# Minibinder mutations against a Burkholderiales lumazine-binding protein

The binder covers a helix, neighbouring strands and nearby loops of a lumazine-binding protein from Burkholderiales. This surface mixes hydrophobic side chains with charged ones, many of them arginines.

Target sequence, possibly a single domain: MKLPLAILATTLLACHPAGAQSTAPAEAIFSQYQSRERSFDPGIADLYCDTARIRNVRIYPNGQQRAVEVPAARYQQMIRDAMPLAREKGDYSTYSAVAFTPEGAGVRVTASRYSVLRQYTSPISLLIGACQGGRWAILEELSQSRP

Starting binder: MTEEELEELIEELRKDYFVAVVPFDEPLSEEELADDVEMLFARFGFSPDGEDDPLYSVSGLGPKDLRKKIKENFEDSDRAITRPDKYIILARKK

Predicted complex (target, then binder):
């Protein structure tokens, strides 16, 4: 039994750029998220798992905060129904400081979201991973907004 | 109010407002409606004024009363008008 073969197999696994491979599906999902938002495509809703956790914290001028959560299926429907209005208003965001970090079996995407229409920046965080049936999708969206 | 009457009101409202109509298949509780409206405001750039407004059910209103309530709620800020069994109407003055 030769040690070089076992060491080589272990070295290949250790030298594999696992970080790049483990984030690639999330990078693809977030790329589609941005492009579908920019084109006002209601199909951005299809990027969500139907069991995703959706939470927004609104921050009011007096510093008061209000958190809201809705079921993913209703959020997906909201997106589909409201995208035509977003197109009429020119309501989209641009994203900067984008980072992809392995988290459990998925990938956490964090970014600074700039609303073109409302002219403010807020943090956004997406957990992207395997949905029921193995499809990669948004499993969690944590966001902030201002009135 | 009939579906046709509501559609006519929405079309008239769109002359002066950006309008989203968000239907739902089964009735929502008052809490679910409030959360859905707040999420719609958060996600799609609608903003209530500096104070929280209560959600209003408009079930059973005729076209004249609904038009009046729409006008009252959309004076100078974003508002929501809800029917707990049918849809949420969000509007923003152009």
């Amino acid at each position: 039994m030769k040690l070089p073969l076992a060491i080589l197999a272990t070295t290949l696994l250790a030298c594999h750029p696992a970080g790049a491979q483990s984030t690639a599906p999330a990078e693809a999902i977030f790329s589609q998220y941005q492009s579908r938002e920019r084109s006002f495509d209601p199909g951005i809703a299809d990027l969500y798992c139907d069991t995703a956790r959706i939470r927004n914290v609104r921050i009011y001028p007096n510093g008061q905060q209000r958190a809201v959560e809705v079921p993913a299926a209703r959020y997906q429907q909201m997106i589909r129904d409201a995208m035509p209005l977003a197109r009429e208003k020119g309501d989209y965001s641009t994203y900067s400081a984008v980072a992809f970090t392995p988290e459990g079996a998925g990938v956490r995407v964090t970014a600074s979201r700039y609303s073109v229409l409302r002219q403010y920046t807020s943090p956004i965080s997406l957990l992207i991973g395997a949905c029921q049936g193995g499809r990669w999708a948004i499993l969690e969206e944590l966001s902030q907004s201002r009135p | 109010m009939t579906e046709e009457e509501l559609e006519e009101l929405i079309e008239e409202l769109r002359k002066d407002y950006f309008v989203a109509v968000v239907p739902f298949d089964e009735p929502l509780s008052e809490e679910e409606l409030a959360d859905d409206v707040e999420m719609l405001f958060a996600r799609f750039g609608f903003s209530p004024d500096g104070e929280d407004d209560p959600l209003y059910s408009v079930s059973g209103l005729g076209p004249k009363d609904l038009r009046k309530k729409i006008k009252e709620n959309f004076e100078d800020s974003d508002r929501a008008i809800t029917r707990p069994d049918k849809y949420i109407i969000l509007a923003r003055k152009k």

All structures and effects described here are computed predictions, and none was measured. Each variant is built on the template, meaning the best design so far, and all mutations are in the binder.

## 1. p.Gly45Asn

Within the binder, p.Gly45Asn increases predicted affinity for the target. The loop glycine offers only a backbone hydrogen bond to target Arg118. Asparagine packs against target Arg118 and Asp91, hydrogen-bonds to Asp91 and makes a backbone hydrogen bond with target Lys89. Its amide probably suits this polar edge of the site. The variant becomes the template.

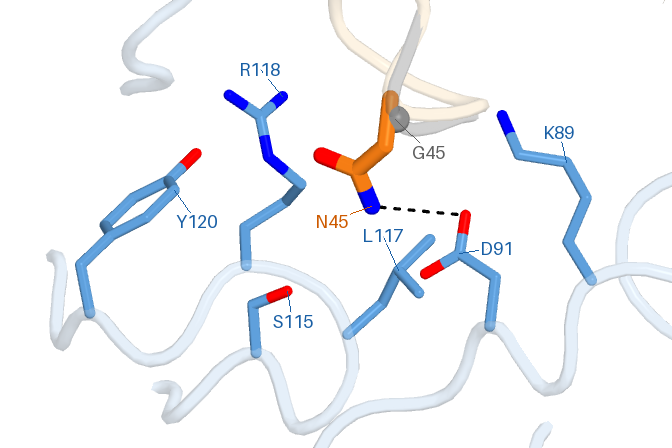
The p.Gly45Asn site, with the old residue in gray, the new one in orange and target residues, including Lys89, Asp91 and Arg118, in blue. Throughout, dashed lines are the polar contacts of just the one model drawn; only those that persist from model to model count as bonds in the text.

## 2. p.Asp78Glu

Our model estimates that p.Asp78Glu diminishes binding. Neither acid at this loop position keeps a steady contact with the target. Binder Ala42 shifts from target Asn56 to Arg58, but the contacts offer no clear explanation. The template stays.

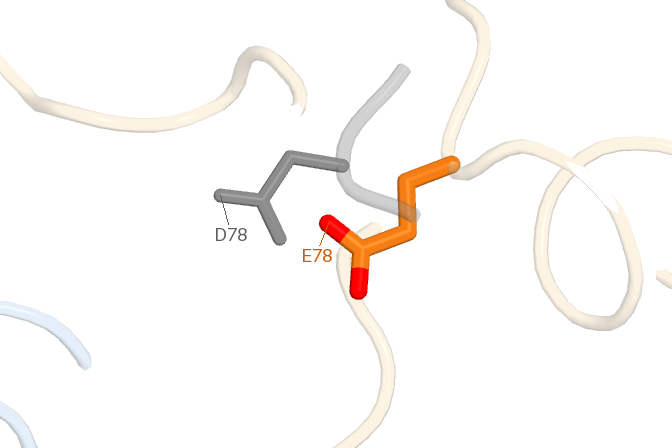
The p.Asp78Glu site, with the old binder laid onto the new pose and no target residue close enough to draw.

## 3. p.Leu40Val

With p.Leu40Val, predicted binding deteriorates sharply versus the template, and the model cannot place the binder reliably. The leucine, in the binder's second helix, rests against target Met78. Valine is shorter and less suited to helices, so it may lose that contact or unsettle the helix. Leucine is retained.

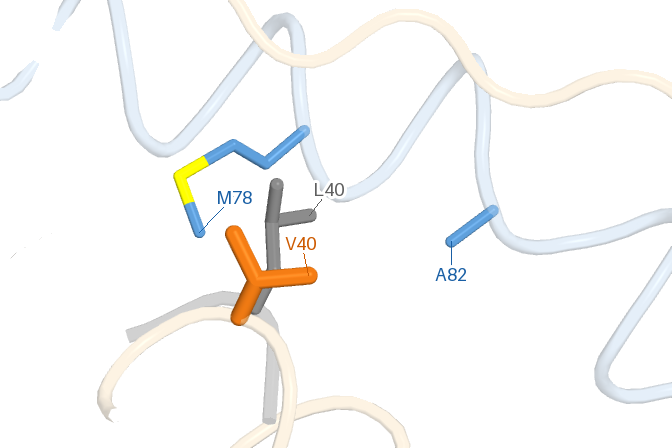
The p.Leu40Val site with target Met78 and Ala82.

## 4. p.Phe46Leu

All told, the p.Phe46Leu variant is predicted to bind more strongly. The loop phenylalanine lies against target Leu85 and has a backbone hydrogen bond to target Arg58, whereas leucine only grazes them. Meanwhile, binder Glu38 and Ala42 gain packing with target Arg58, and binder Met39 with target Arg55. The smaller side chain may let the second helix settle against the target's strands. This variant is the new template.

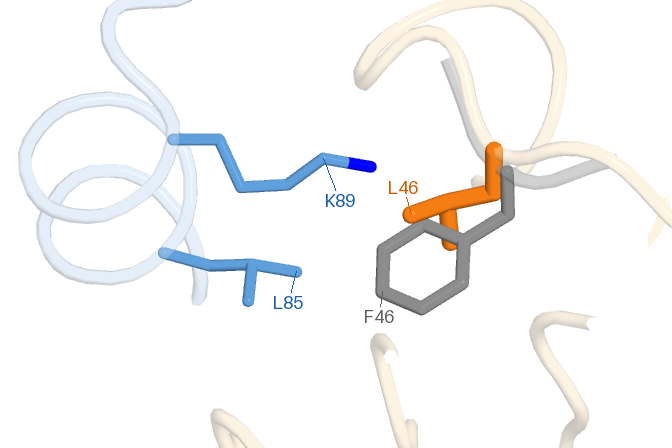
The p.Phe46Leu site with target Leu85 and Lys89.

## 5. p.Pro23Glu

Carrying p.Pro23Glu, the binder is expected to attach less firmly. The proline, in the first strand, brushes target Gln77 and Asp81. Glutamate adds a backbone hydrogen bond to Asp81, but binder Glu38 and Ala42 lose their packing with target Arg58. That loss, or placing one acid near another, may outweigh the new bond. The mutation is dropped.

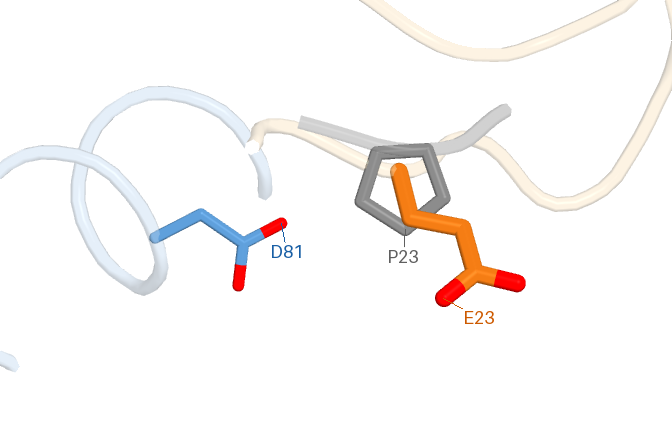
The p.Pro23Glu site with target Asp81.

## 6. p.Val22Ile and p.Pro48Gly

Within the binder, p.Val22Ile and p.Pro48Gly together leave predicted affinity about the same. In the first strand, isoleucine meets target Asp81 as valine does. The loop proline has no stable target contact, and glycine only skims target Pro147. Neither seems to add much, and the template stays.

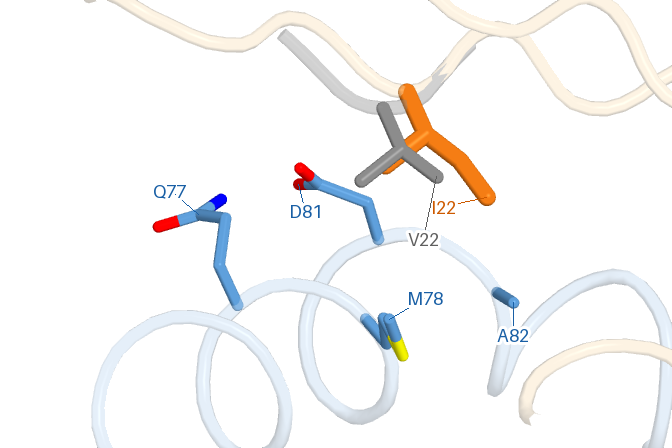
The p.Val22Ile site with target Gln77, Met78, Asp81 and Ala82.

## 7. p.Ser47Pro

Our model estimates that p.Ser47Pro greatly diminishes binding. Serine lightly touches target Arg118 and Pro147, while proline keeps only the touch on Arg118. Farther away, binder Leu28 and Asp36 stop packing against target Arg74. Proline restricts the backbone and lacks an amide hydrogen, so it may reshape the loop and shift the binder. Serine is retained.

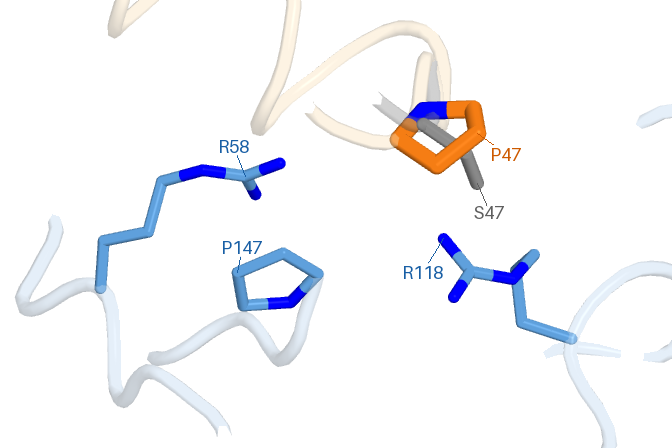
The p.Ser47Pro site with target Arg58, Arg118 and Pro147.

## 8. p.Phe18Leu and p.Phe24Tyr

With p.Phe18Leu and p.Phe24Tyr, predicted binding improves over the template. At strand position 18, leucine keeps the contacts with target Glu88 and Lys89 but gives up Leu85. At loop position 24, tyrosine lies against target Arg74, where phenylalanine has no lasting contact. Tyrosine often pairs well with arginine, although neither mutation is tested alone, so the credit cannot be assigned. Both enter the template.

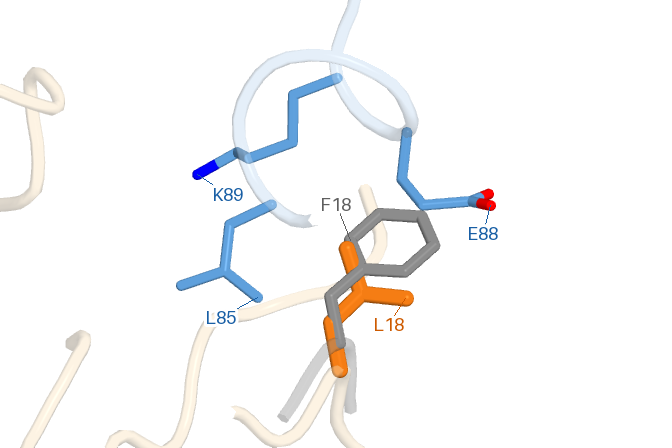
The p.Phe18Leu site with target Leu85, Glu88 and Lys89.

## 9. p.Ser47Pro

All told, p.Ser47Pro on the updated template is predicted to bind far more weakly. Here serine rests against target Pro147, whereas proline finds no steady partner. Binder Pro48 takes over that contact, but binder Leu18 and Ala20 lose target Lys89 and Leu85, respectively. A large loss on two templates suggests that this loop position accommodates proline poorly. The template stays.

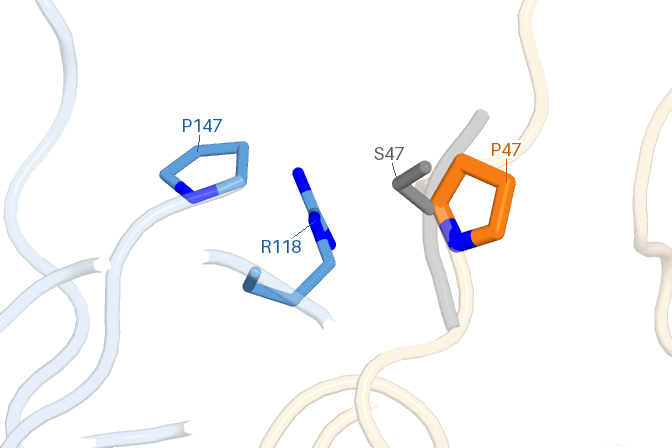
The p.Ser47Pro site with target Arg118 and Pro147.

## 10. p.Asp36Tyr

Carrying p.Asp36Tyr, the binder is expected to attach much less firmly. The aspartate, in the second helix, packs against target Arg74 and Met78 and forms a salt bridge with Arg74. Tyrosine preserves the packing but cannot supply the charge, and binder Tyr24 also loses its contact with that arginine. The missing salt bridge and added bulk are likely causes. Aspartate is retained.

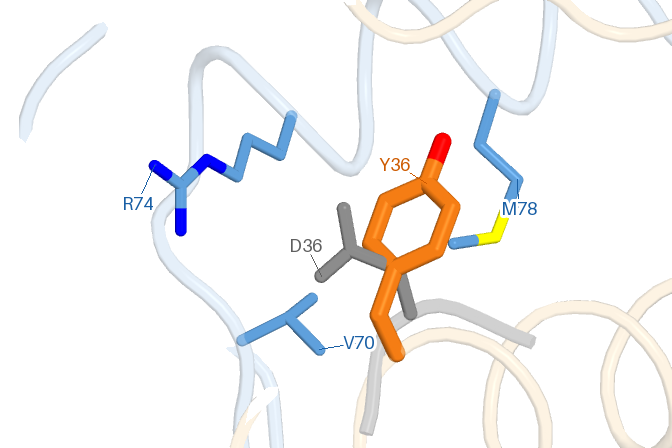
The p.Asp36Tyr site with target Val70, Arg74 and Met78.

## 11. p.Leu40Ala and p.Tyr87Phe

Within the binder, p.Leu40Ala and p.Tyr87Phe together decrease predicted affinity. Leucine spans target Met78 and Ala82, while alanine reaches only Met78. In the third strand, phenylalanine loses the tyrosine's faint contact with target Met78. The result fits variant 3 in suggesting that position 40 needs leucine's reach, though either mutation could contribute. Neither is kept.

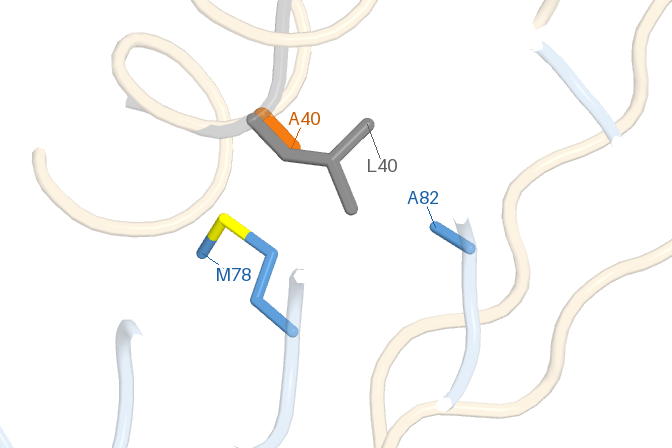
The p.Leu40Ala site with target Met78 and Ala82.

## 12. p.Val22Ile

Our model estimates that p.Val22Ile alone leaves binding essentially unchanged. Isoleucine keeps valine's contact with target Met78 and adds target Asp81, while binder Tyr24 loses target Arg74. As in variant 6, the extra methyl group seems to fit without net benefit. The template keeps valine.

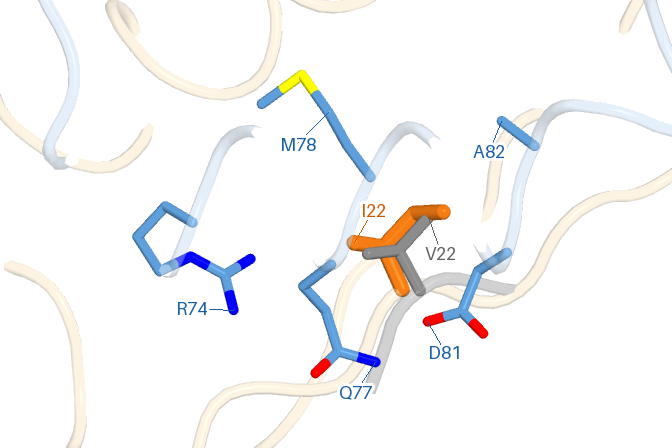
The p.Val22Ile site with target Arg74, Gln77, Met78, Asp81 and Ala82.

## 13. p.Asp36Tyr and p.Pro48Gly

With p.Asp36Tyr and p.Pro48Gly, predicted binding deteriorates steeply versus the template. Tyrosine again sits against target Arg74 and Met78 without the salt bridge. Glycine adds only a glancing contact with target Arg118. Since p.Asp36Tyr alone produces a large loss, it probably dominates here. Both mutations are dropped.

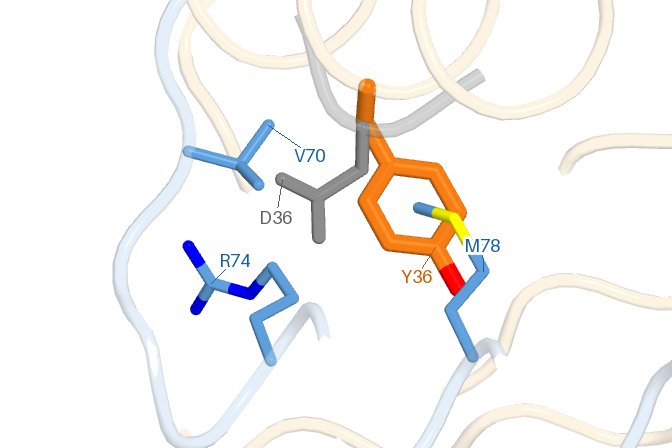
The p.Asp36Tyr site with target Val70, Arg74 and Met78.

## 14. p.Glu38Ile and p.Leu46Glu

All told, the variant with p.Glu38Ile and p.Leu46Glu is predicted to bind far more weakly, and its placement is too uncertain to interpret new contacts. In the template, the helix glutamate lies against target Arg66 and Val68, and the loop leucine has a backbone hydrogen bond to target Arg58. Removing an acid beside an arginine could hurt, as could charging a hydrophobic position, but the effects cannot be separated. The template stays.

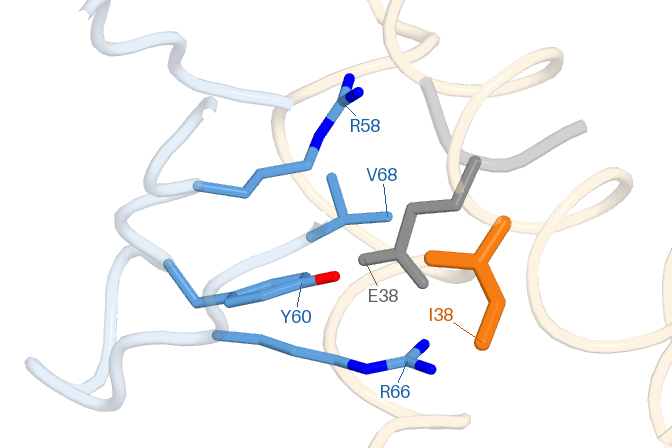
The p.Glu38Ile site, with the variant laid onto the template's pose, and target Arg58, Tyr60, Arg66 and Val68.

## 15. p.Pro23Lys and p.Asp36Tyr

Carrying p.Pro23Lys and p.Asp36Tyr, the binder is expected to attach far less firmly. Lysine, like proline, only brushes target Gln77 and Asp81, forming no salt bridge. Tyrosine once more removes the bridge to target Arg74, which is the likelier cause given variant 10. Neither mutation is kept.

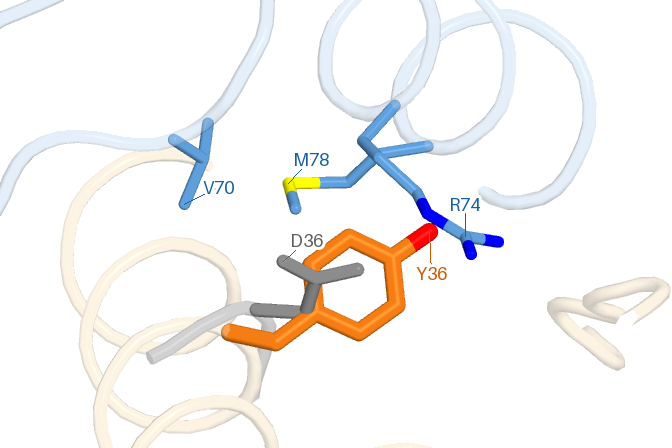
The p.Asp36Tyr site with target Val70, Arg74 and Met78.

## The final design and what the target wants

The best design is variant 8, which carries p.Phe18Leu, p.Phe24Tyr, p.Gly45Asn and p.Phe46Leu. Its predicted binding is far better than the starting binder's, and its interface is modelled with confidence.

Final binder: MTEEELEELIEELRKDYLVAVVPYDEPLSEEELADDVEMLFARFNLSPDGEDDPLYSVSGLGPKDLRKKIKENFEDSDRAITRPDKYIILARKK

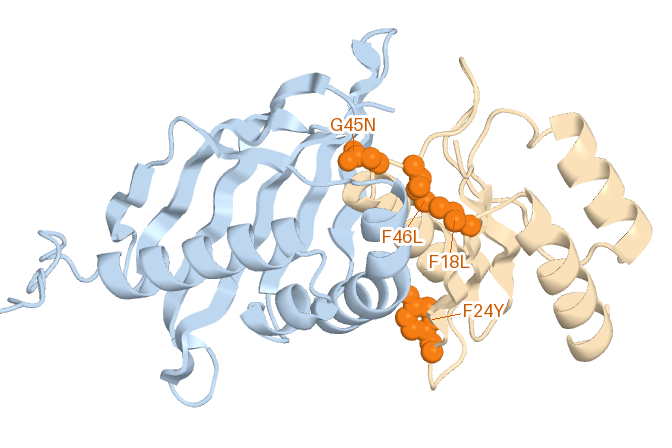
The final complex, with the target in pale blue, the binder in pale orange and side chains that differ from the start as orange spheres.

The predictions favor a hydrophobic face on the binder's second helix. Binder Met39 lies between the target's strands and helix, binder Leu40 covers target Met78 and Ala82, and binder Phe44 meets target Ile79, Ala82, Met83 and Ala86. Positions 39 and 44 are never mutated, so their importance is inferred from contacts alone.

Around this core, the predictions favor polar partners for the target's charges: an acid at binder position 36 for target Arg74, and asparagine at 45 for target Asp91 and Ser115. Leucine is preferred to phenylalanine at binder position 46, binder Leu18 and Tyr24 are favored as a pair, and position 22 accepts valine or isoleucine.

In the binder, the predictions argue against shortening Leu40, replacing Asp36 with tyrosine, putting proline at 47 or glutamate at 23 or 78, and combining isoleucine at 38 with glutamate at 46.